# Substitutions in a nanobody against a TF-B3 domain protein

The target was a TF-B3 domain-containing protein from Capsella rubella.

Target sequence: MDAGFDIDGDMIISKTLTRTDVDKHGRMHLPKSQVLSVLTKMKDVTEESLLNGIELEVLDTINNHSYSVILKSRNISKEFVLGTGWSTLKYSLELKEGDNLKLYWDYLNYKFIILNFEYSLIPF

Starting nanobody, numbered sequentially: QLQLVESGGGLVQAGGSLRLSCTASGSPAVMGWFRQGPGKEREFVAYIIVSYNLIYYADSVKGRFTISRDNAKNTLYLQMNSLKSEDTAVYYCAAVQPGNRRAPVWGKGTRVTVSS

Backbone model:
Amino acid sequence: MDAGFDIDGDMIISKTLTRTDVDKHGRMHLPKSQVLSVLTKMKDVTEESLLNGIELEVLDTINNHSYSVILKSRNISKEFVLGTGWSTLKYSLELKEGDNLKLYWDYLNYKFIILNFEYSLIPF
Amino acid sequence: QLQLVESGGGLVQAGGSLRLSCTASGSPAVMGWFRQGPGKEREFVAYIIVSYNLIYYADSVKGRFTISRDNAKNTLYLQMNSLKSEDTAVYYCAAVQPGNRRAPVWGKGTRVTVSS
């Protein structure tokens, strides 16, 4: 019987999706402080790489599907978004305005893990 | 359909320990524990993402509660140590199946009472 390992709460990005996150424009705005926390555990991150976009894997463990998304910084104000790949992810998960999406950064395997297994039952 | 059967609830003195079990009739993708204390909303306790073997605990139980799973028996355990009166609640097992992420299955619950 394997004990598993605990999630580091500082590596969770949690967002209650807004209308603009799920509209046709294909990007999702991320909470800045949570992104900054996750970035402390990403290697080879620079201001330039964030402005250009960093390709990251997002794993849906419920359906065993991986998605590719681009994390990028928008201008000097350090607005962070998921851009390219977000539309595929949101449509595959049928995400709606008001859903809470939780992404855990697994810095050992360099991928995001989708944590929410039912949106109303996870307190975050 | 997936069914969940909890057991192991009871009366225990503060500072004591208790182990809850939840047996699933199938192989869910995620299993977890929630609880509802008297006059309170149902709250998260812990869950495991089964295929990834990744465990997440609520802050109020970290260091005191341990979740574990017997894959051969499809059974999730909650070991509760250093129990406090505020841990008094009905404890519910919950699970999510592949392809049905928005419809979790709930057990009927098992009552835990922590006396002072």

All structures and binding outcomes here were predicted by a model, and none was measured in an assay.

## A29L/Y52P/N53R/L54M

Following A29L/Y52P/N53R/L54M, the binder was predicted to bind less tightly than its parent, the starting design. In the CDR2 loop, Y52 had lain against target L59, T61 and I113 and hydrogen-bonded to D106 and N109; proline kept only I113. Binder R53 traded a backbone hydrogen bond with target F5 for a salt bridge to D2. Either loss could have contributed.

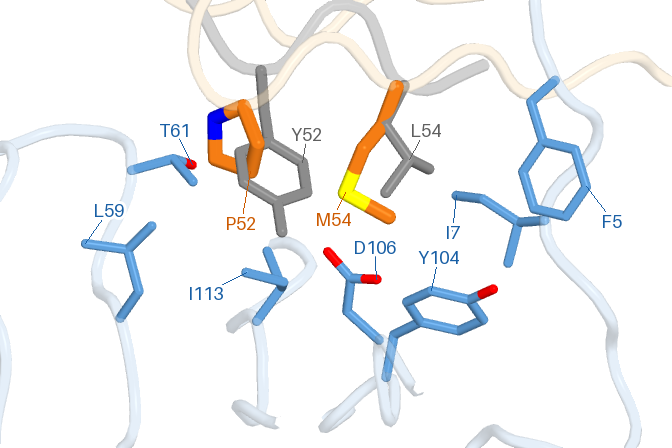
Y52P/L54M near target F5, D106 and I113, with old side chains gray, new ones orange and target residues blue. Dashes in these pictures mark polar contacts in a single prediction; the discussion ignores those that don't recur across predictions.

## Y52M/L54H/Y56K/R101E

The candidate with Y52M/L54H/Y56K/R101E was a far weaker predicted hit than the parent, and could not be placed reliably. Binder L54 and Y56 had both covered target I7, so more polar replacements may have suited that patch poorly.

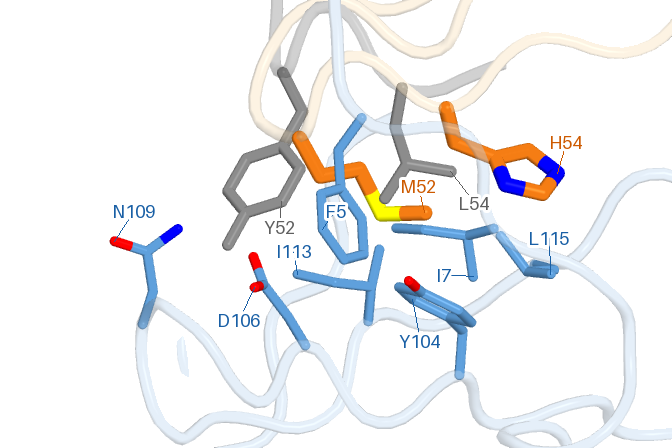
Y52M/L54H near target F5, I7, Y104 and D106.

## Y47F/N53F/P98K/R101G

With Y47F/N53F/P98K/R101G, modelled binding went down. Lacking a hydroxyl, binder F47 lost the hydrogen bond to the target L115 backbone, though it still touched F117. In CDR3, G101 gave up the salt bridge to target D60. Binder F53 preserved the backbone bond to target F5. No single cause was isolated.

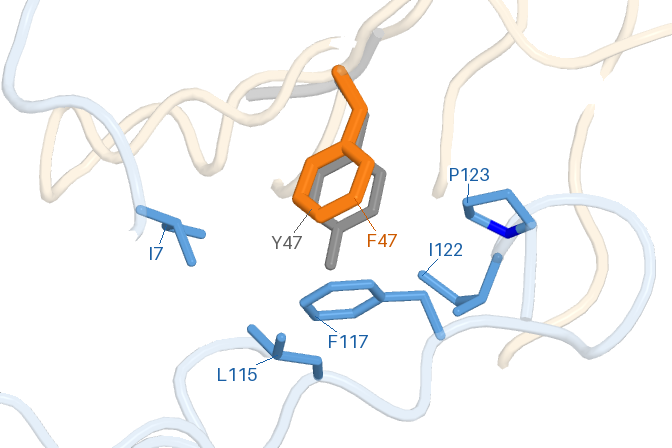
Y47F near target I7, L115 and F117.

## R101S

The R101S variant was predicted to bind better, and became the parent. Serine surrendered the salt bridge to target D60 and most contact with I62, but binder R102 took over both. The smaller side chain may have made room for its neighbour at this target loop.

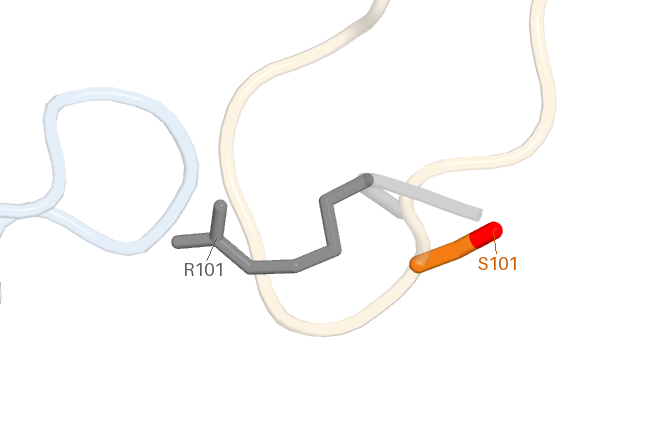
R101S, with the old binder laid onto the new pose and no target residue close enough to draw.

## Y47W/N53I/P98T/R102Y

The read on Y47W/N53I/P98T/R102Y was a large loss in predicted affinity. Binder Y102 replaced the salt bridge to target D60 with a hydrogen bond, and binder W47 touched target L115 without bonding to its backbone. Both bulkier rings may have fitted poorly.

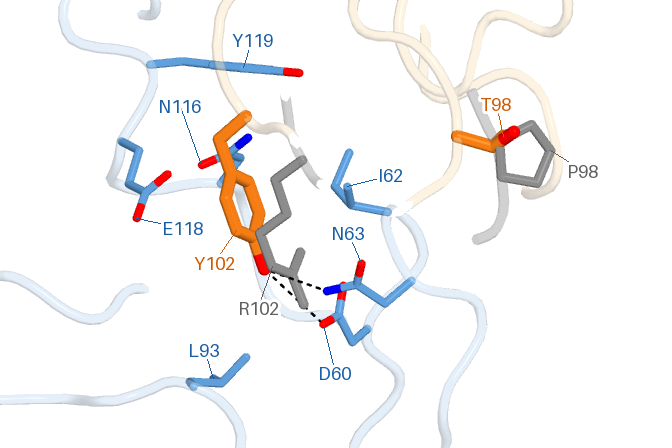
R102Y/P98T near target D60, I62 and N116.

## Y47N/I49Q/R102L/P104W

Following Y47N/I49Q/R102L/P104W, the binder was expected to bind far less tightly, and no dependable pose emerged. Binder Y47 and I49 had rested on F117 in the target's helix, and binder P104 on target L121. Polar amides at 47 and 49 plausibly matched that hydrophobic surface badly.

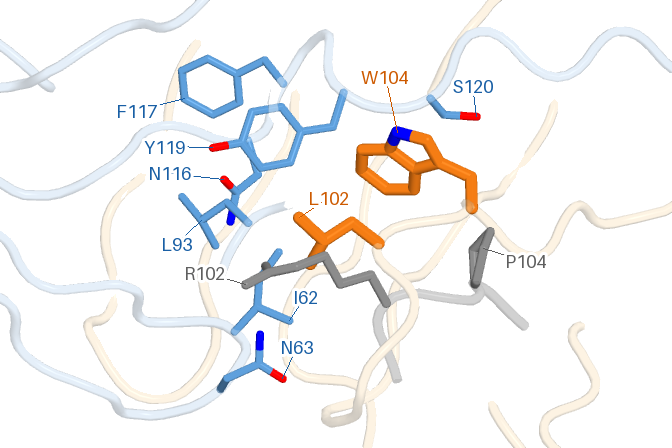
R102L/P104W near target I62, F117 and S120.

## I49W

With I49W alone, computed binding fell. The isoleucine had contacted target T61 and F117; tryptophan reached I7, L115 and I122 instead, bonding to the L115 backbone. The pose shifted and binder V30 and Y47 both left target F117, suggesting that the indole was too large for the original arrangement.

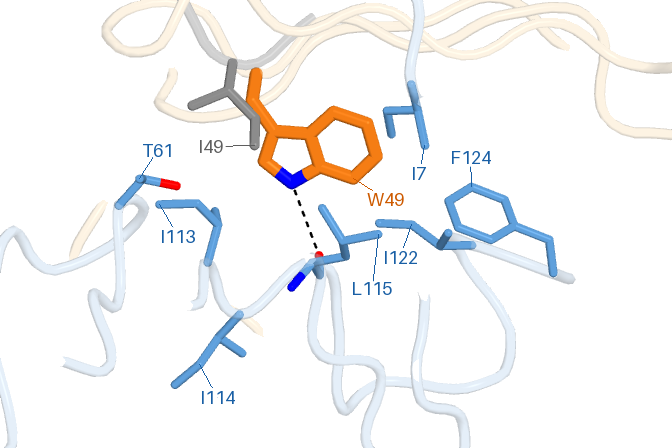
I49W near target I7, T61, L115 and I122.

## Y52E/N53G/I55A/Q97P

The Y52E/N53G/I55A/Q97P variant was predicted to bind about as well as the parent, and was not kept. Binder E52 exchanged packing on target L59 and T61 for a salt bridge to K111, perhaps offset by repulsion from D106. Binder G53 and A55 retained their backbone bonds to the target's F5 and I7 segment, which apparently needed no large side chains.

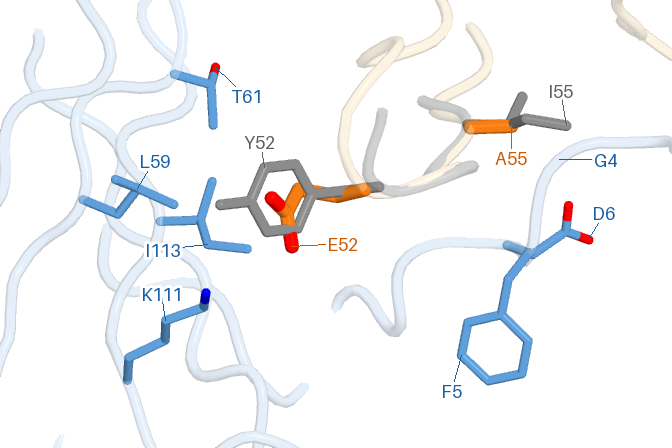
I55A/Y52E near target G4, F5, L59 and K111.

## V30Q/Y56K/V96Y/P98M

For V30Q/Y56K/V96Y/P98M, the prediction was probably no real difference, and the parent stayed. Binder Q30 and Y96 gained hydrogen bonds to target N116, and binder K56 paired with target E118. Meanwhile, binder Y47 lost its bond to target L115 and binder R102 its bridge to target D60. Gains and losses may have cancelled.

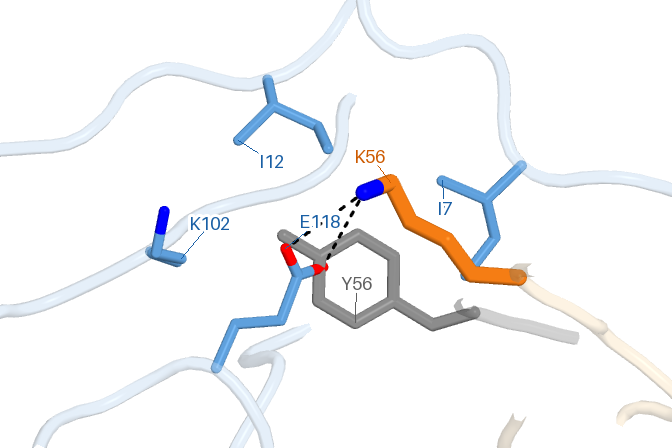
Y56K near target I7, I12 and E118.

## Y47R/Y52I/N53V/L54F

Following Y47R/Y52I/N53V/L54F, predicted binding was far weaker, with no trustworthy pose. Charge at binder position 47, formerly against target F117, or crowding where binder L54 had met target I7 and Y104, could have been responsible.

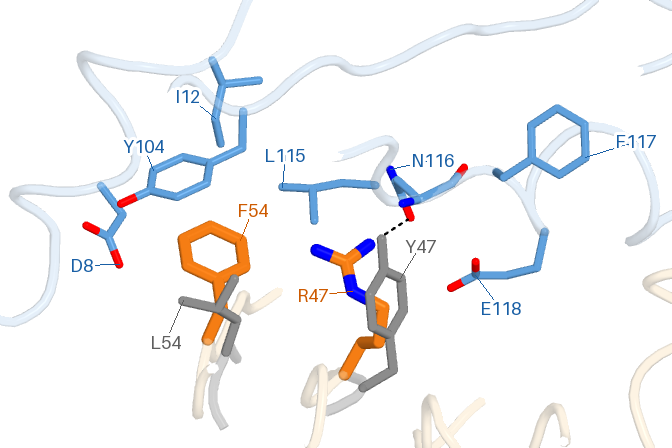
Y47R/L54F near target Y104, L115 and F117.

## N53I/R102L

The binder with N53I/R102L was a far weaker computed hit, and its placement was uncertain. Leucine could not reproduce the salt bridge from binder R102 to target D60. Isoleucine at 53 had earlier preserved the backbone bond to target F5, which pointed tentatively to R102L.

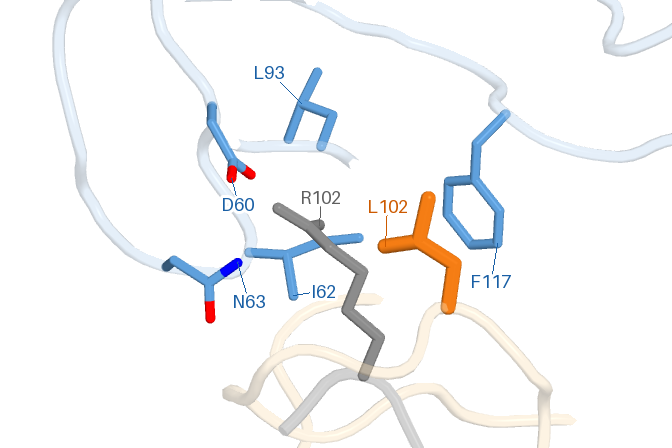
R102L near target D60, I62 and F117.

## Y52E/N53M/I55T/V96L

With Y52E/N53M/I55T/V96L, predicted binding rose sharply, and this candidate became the parent. Binder T55 kept the backbone bonds to target F5 and I7 and added hydrogen bonds to D6 and the F5 and D6 backbone, offering a hydroxyl that isoleucine lacked. Binder L96 reached target F117 as well as I62 and L121, and binder M53 added packing on target D2.

Binder E52 again paired with target K111, but had already appeared in a neutral candidate, so the other substitutions or their combination probably mattered more. The gain came despite losing the binder's Y47 bond to target L115 and its R102 bridge to target D60, so neither seemed indispensable.

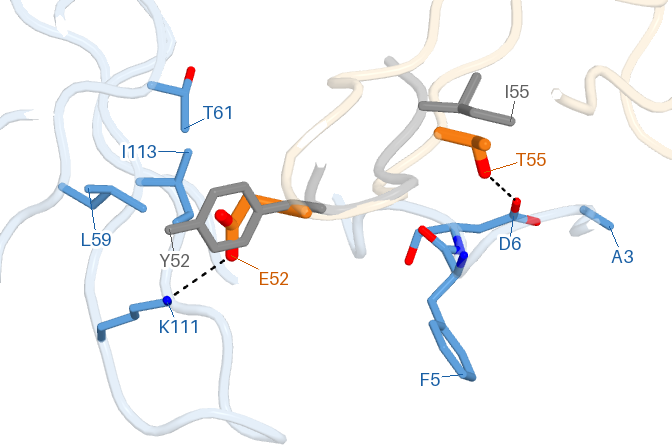
I55T/Y52E near target F5, D6, L59 and K111.

## N100S/S101Y

The N100S/S101Y variant was modelled as binding much worse. Binder S101 had touched target I62 and made a backbone hydrogen bond to S120. Tyrosine lost that bond, though it bonded to target D60 and reached L93 and F117. Binder Y47 lost contact with target I7 and its bond to E118, so accommodating the ring may have carried costs elsewhere.

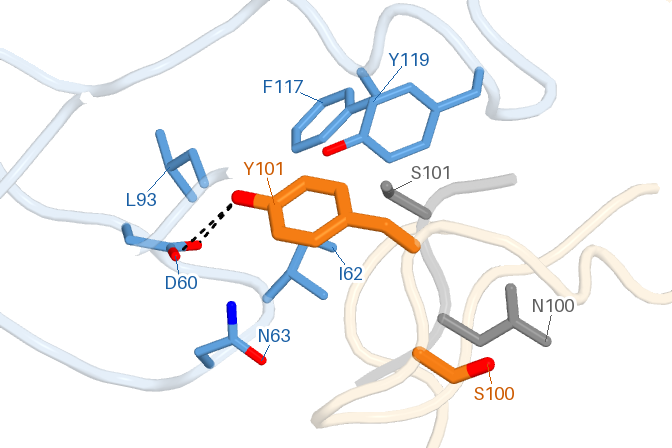
S101Y/N100S near target D60, I62, L93 and F117.

## I49A/S51R/L96N/G99D

The read on I49A/S51R/L96N/G99D was a steep drop in expected affinity. Binder A49 and N96 both lost target F117, and N96 also lost target L121. Binder D99 lacked glycine's backbone bond with target I62, and the pose moved. Stripping hydrophobic cover from the target helix was a likely contributor.

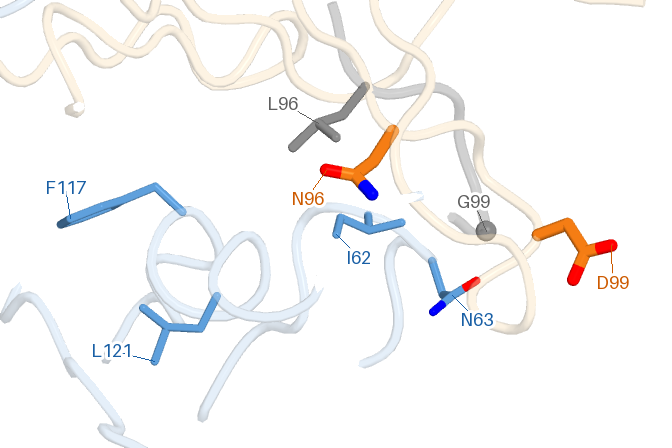
L96N/G99D near target I62, F117 and L121.

## S51L/S101Y

Following S51L/S101Y, the binder was predicted to hold the target far less tightly. Binder L51 found no stable partner, and binder E52 lost its bridge to target K111. This time Y101 kept serine's contacts with target I62 and S120. Two poor candidates now shared S101Y, but its own contacts did not explain this result.

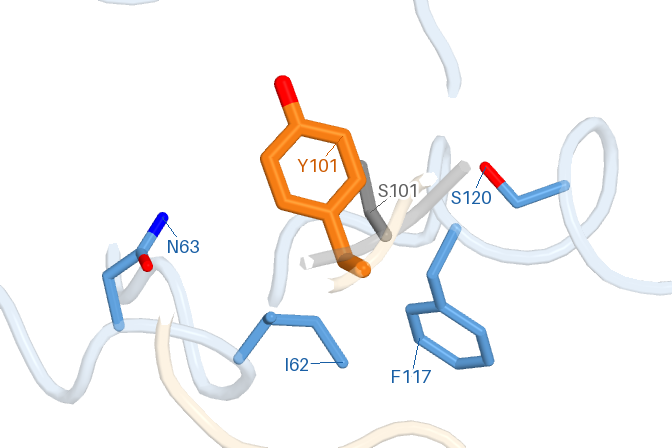
S101Y near target I62, N63 and S120.

## P28T/N100S

The binder with P28T/N100S was a stronger predicted hit, and became the parent. Position 28 in CDR1 made no lasting target contact before or after, and S100 lost asparagine's faint contact with target I62. Binder Y47 gained target L121, while binder S101 let go of target I62 and S120. The contacts left the gain largely unexplained; loop shape may have mattered. The result also cast further suspicion on S101Y in the earlier N100S/S101Y pair.

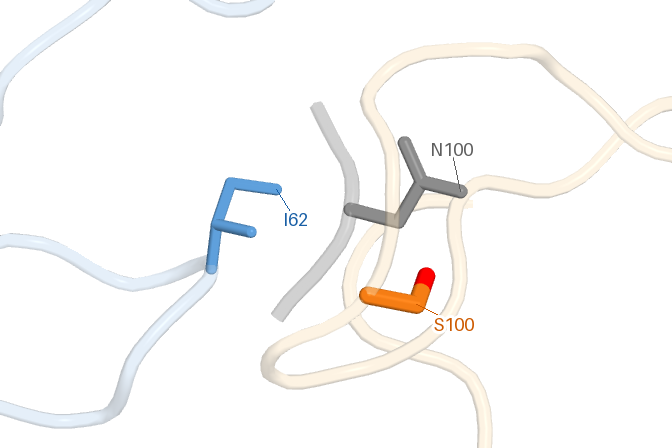
N100S near target I62.

## R102Q

With R102Q alone, computed binding fell steeply. Binder R102 had only grazed target S120, and glutamine made no persistent contact. Yet binder F34 and F44 lost target I122, and binder Y47 lost target L121. The arginine may have supported this packing indirectly, through charge or CDR3 conformation.

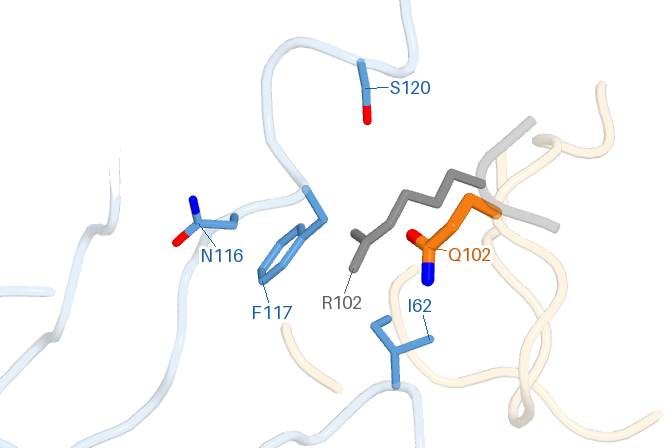
R102Q near target I62, F117 and S120.

## The best design and what the predictions favored

The best design carried P28T/Y52E/N53M/I55T/V96L/N100S/R101S. It was predicted to bind far better than the start, with a confidently modelled interface.

Final sequence: QLQLVESGGGLVQAGGSLRLSCTASGSTAVMGWFRQGPGKEREFVAYIIVSEMLTYYADSVKGRFTISRDNAKNTLYLQMNSLKSEDTAVYYCAALQPGSSRAPVWGKGTRVTVSS

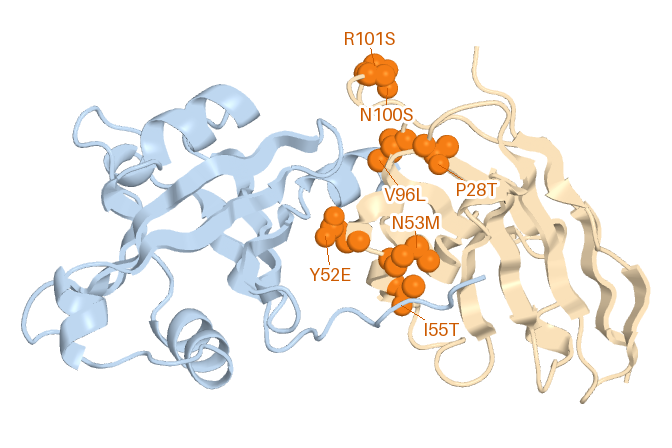
The whole final complex, with the target pale blue, the binder pale orange and side chains that differ from the start as orange spheres.

Along the target's N-terminal loop, the predictions favored backbone pairing from binder positions 53 and 55. The best combination had methionine at 53, threonine at 55 bonding to target D6, and leucine at 54 against target F5, I7 and Y104. Glutamate at binder 52 was accommodated beside target K111.

Around target T61, I62, F117 and L121, they favored fitted hydrophobic side chains: binder Y47, I49 and L96, supported by V30, F34 and P104. In CDR3, they favored glycine at 99, a small serine at 101 and arginine at 102, even where that arginine scarcely met the target.

The clearest substitutions to avoid were I49W and R102Q, each tested alone. Every candidate that replaced binder Y47 or L54, or introduced Y101, also had weaker predicted binding, although those substitutions always came with others.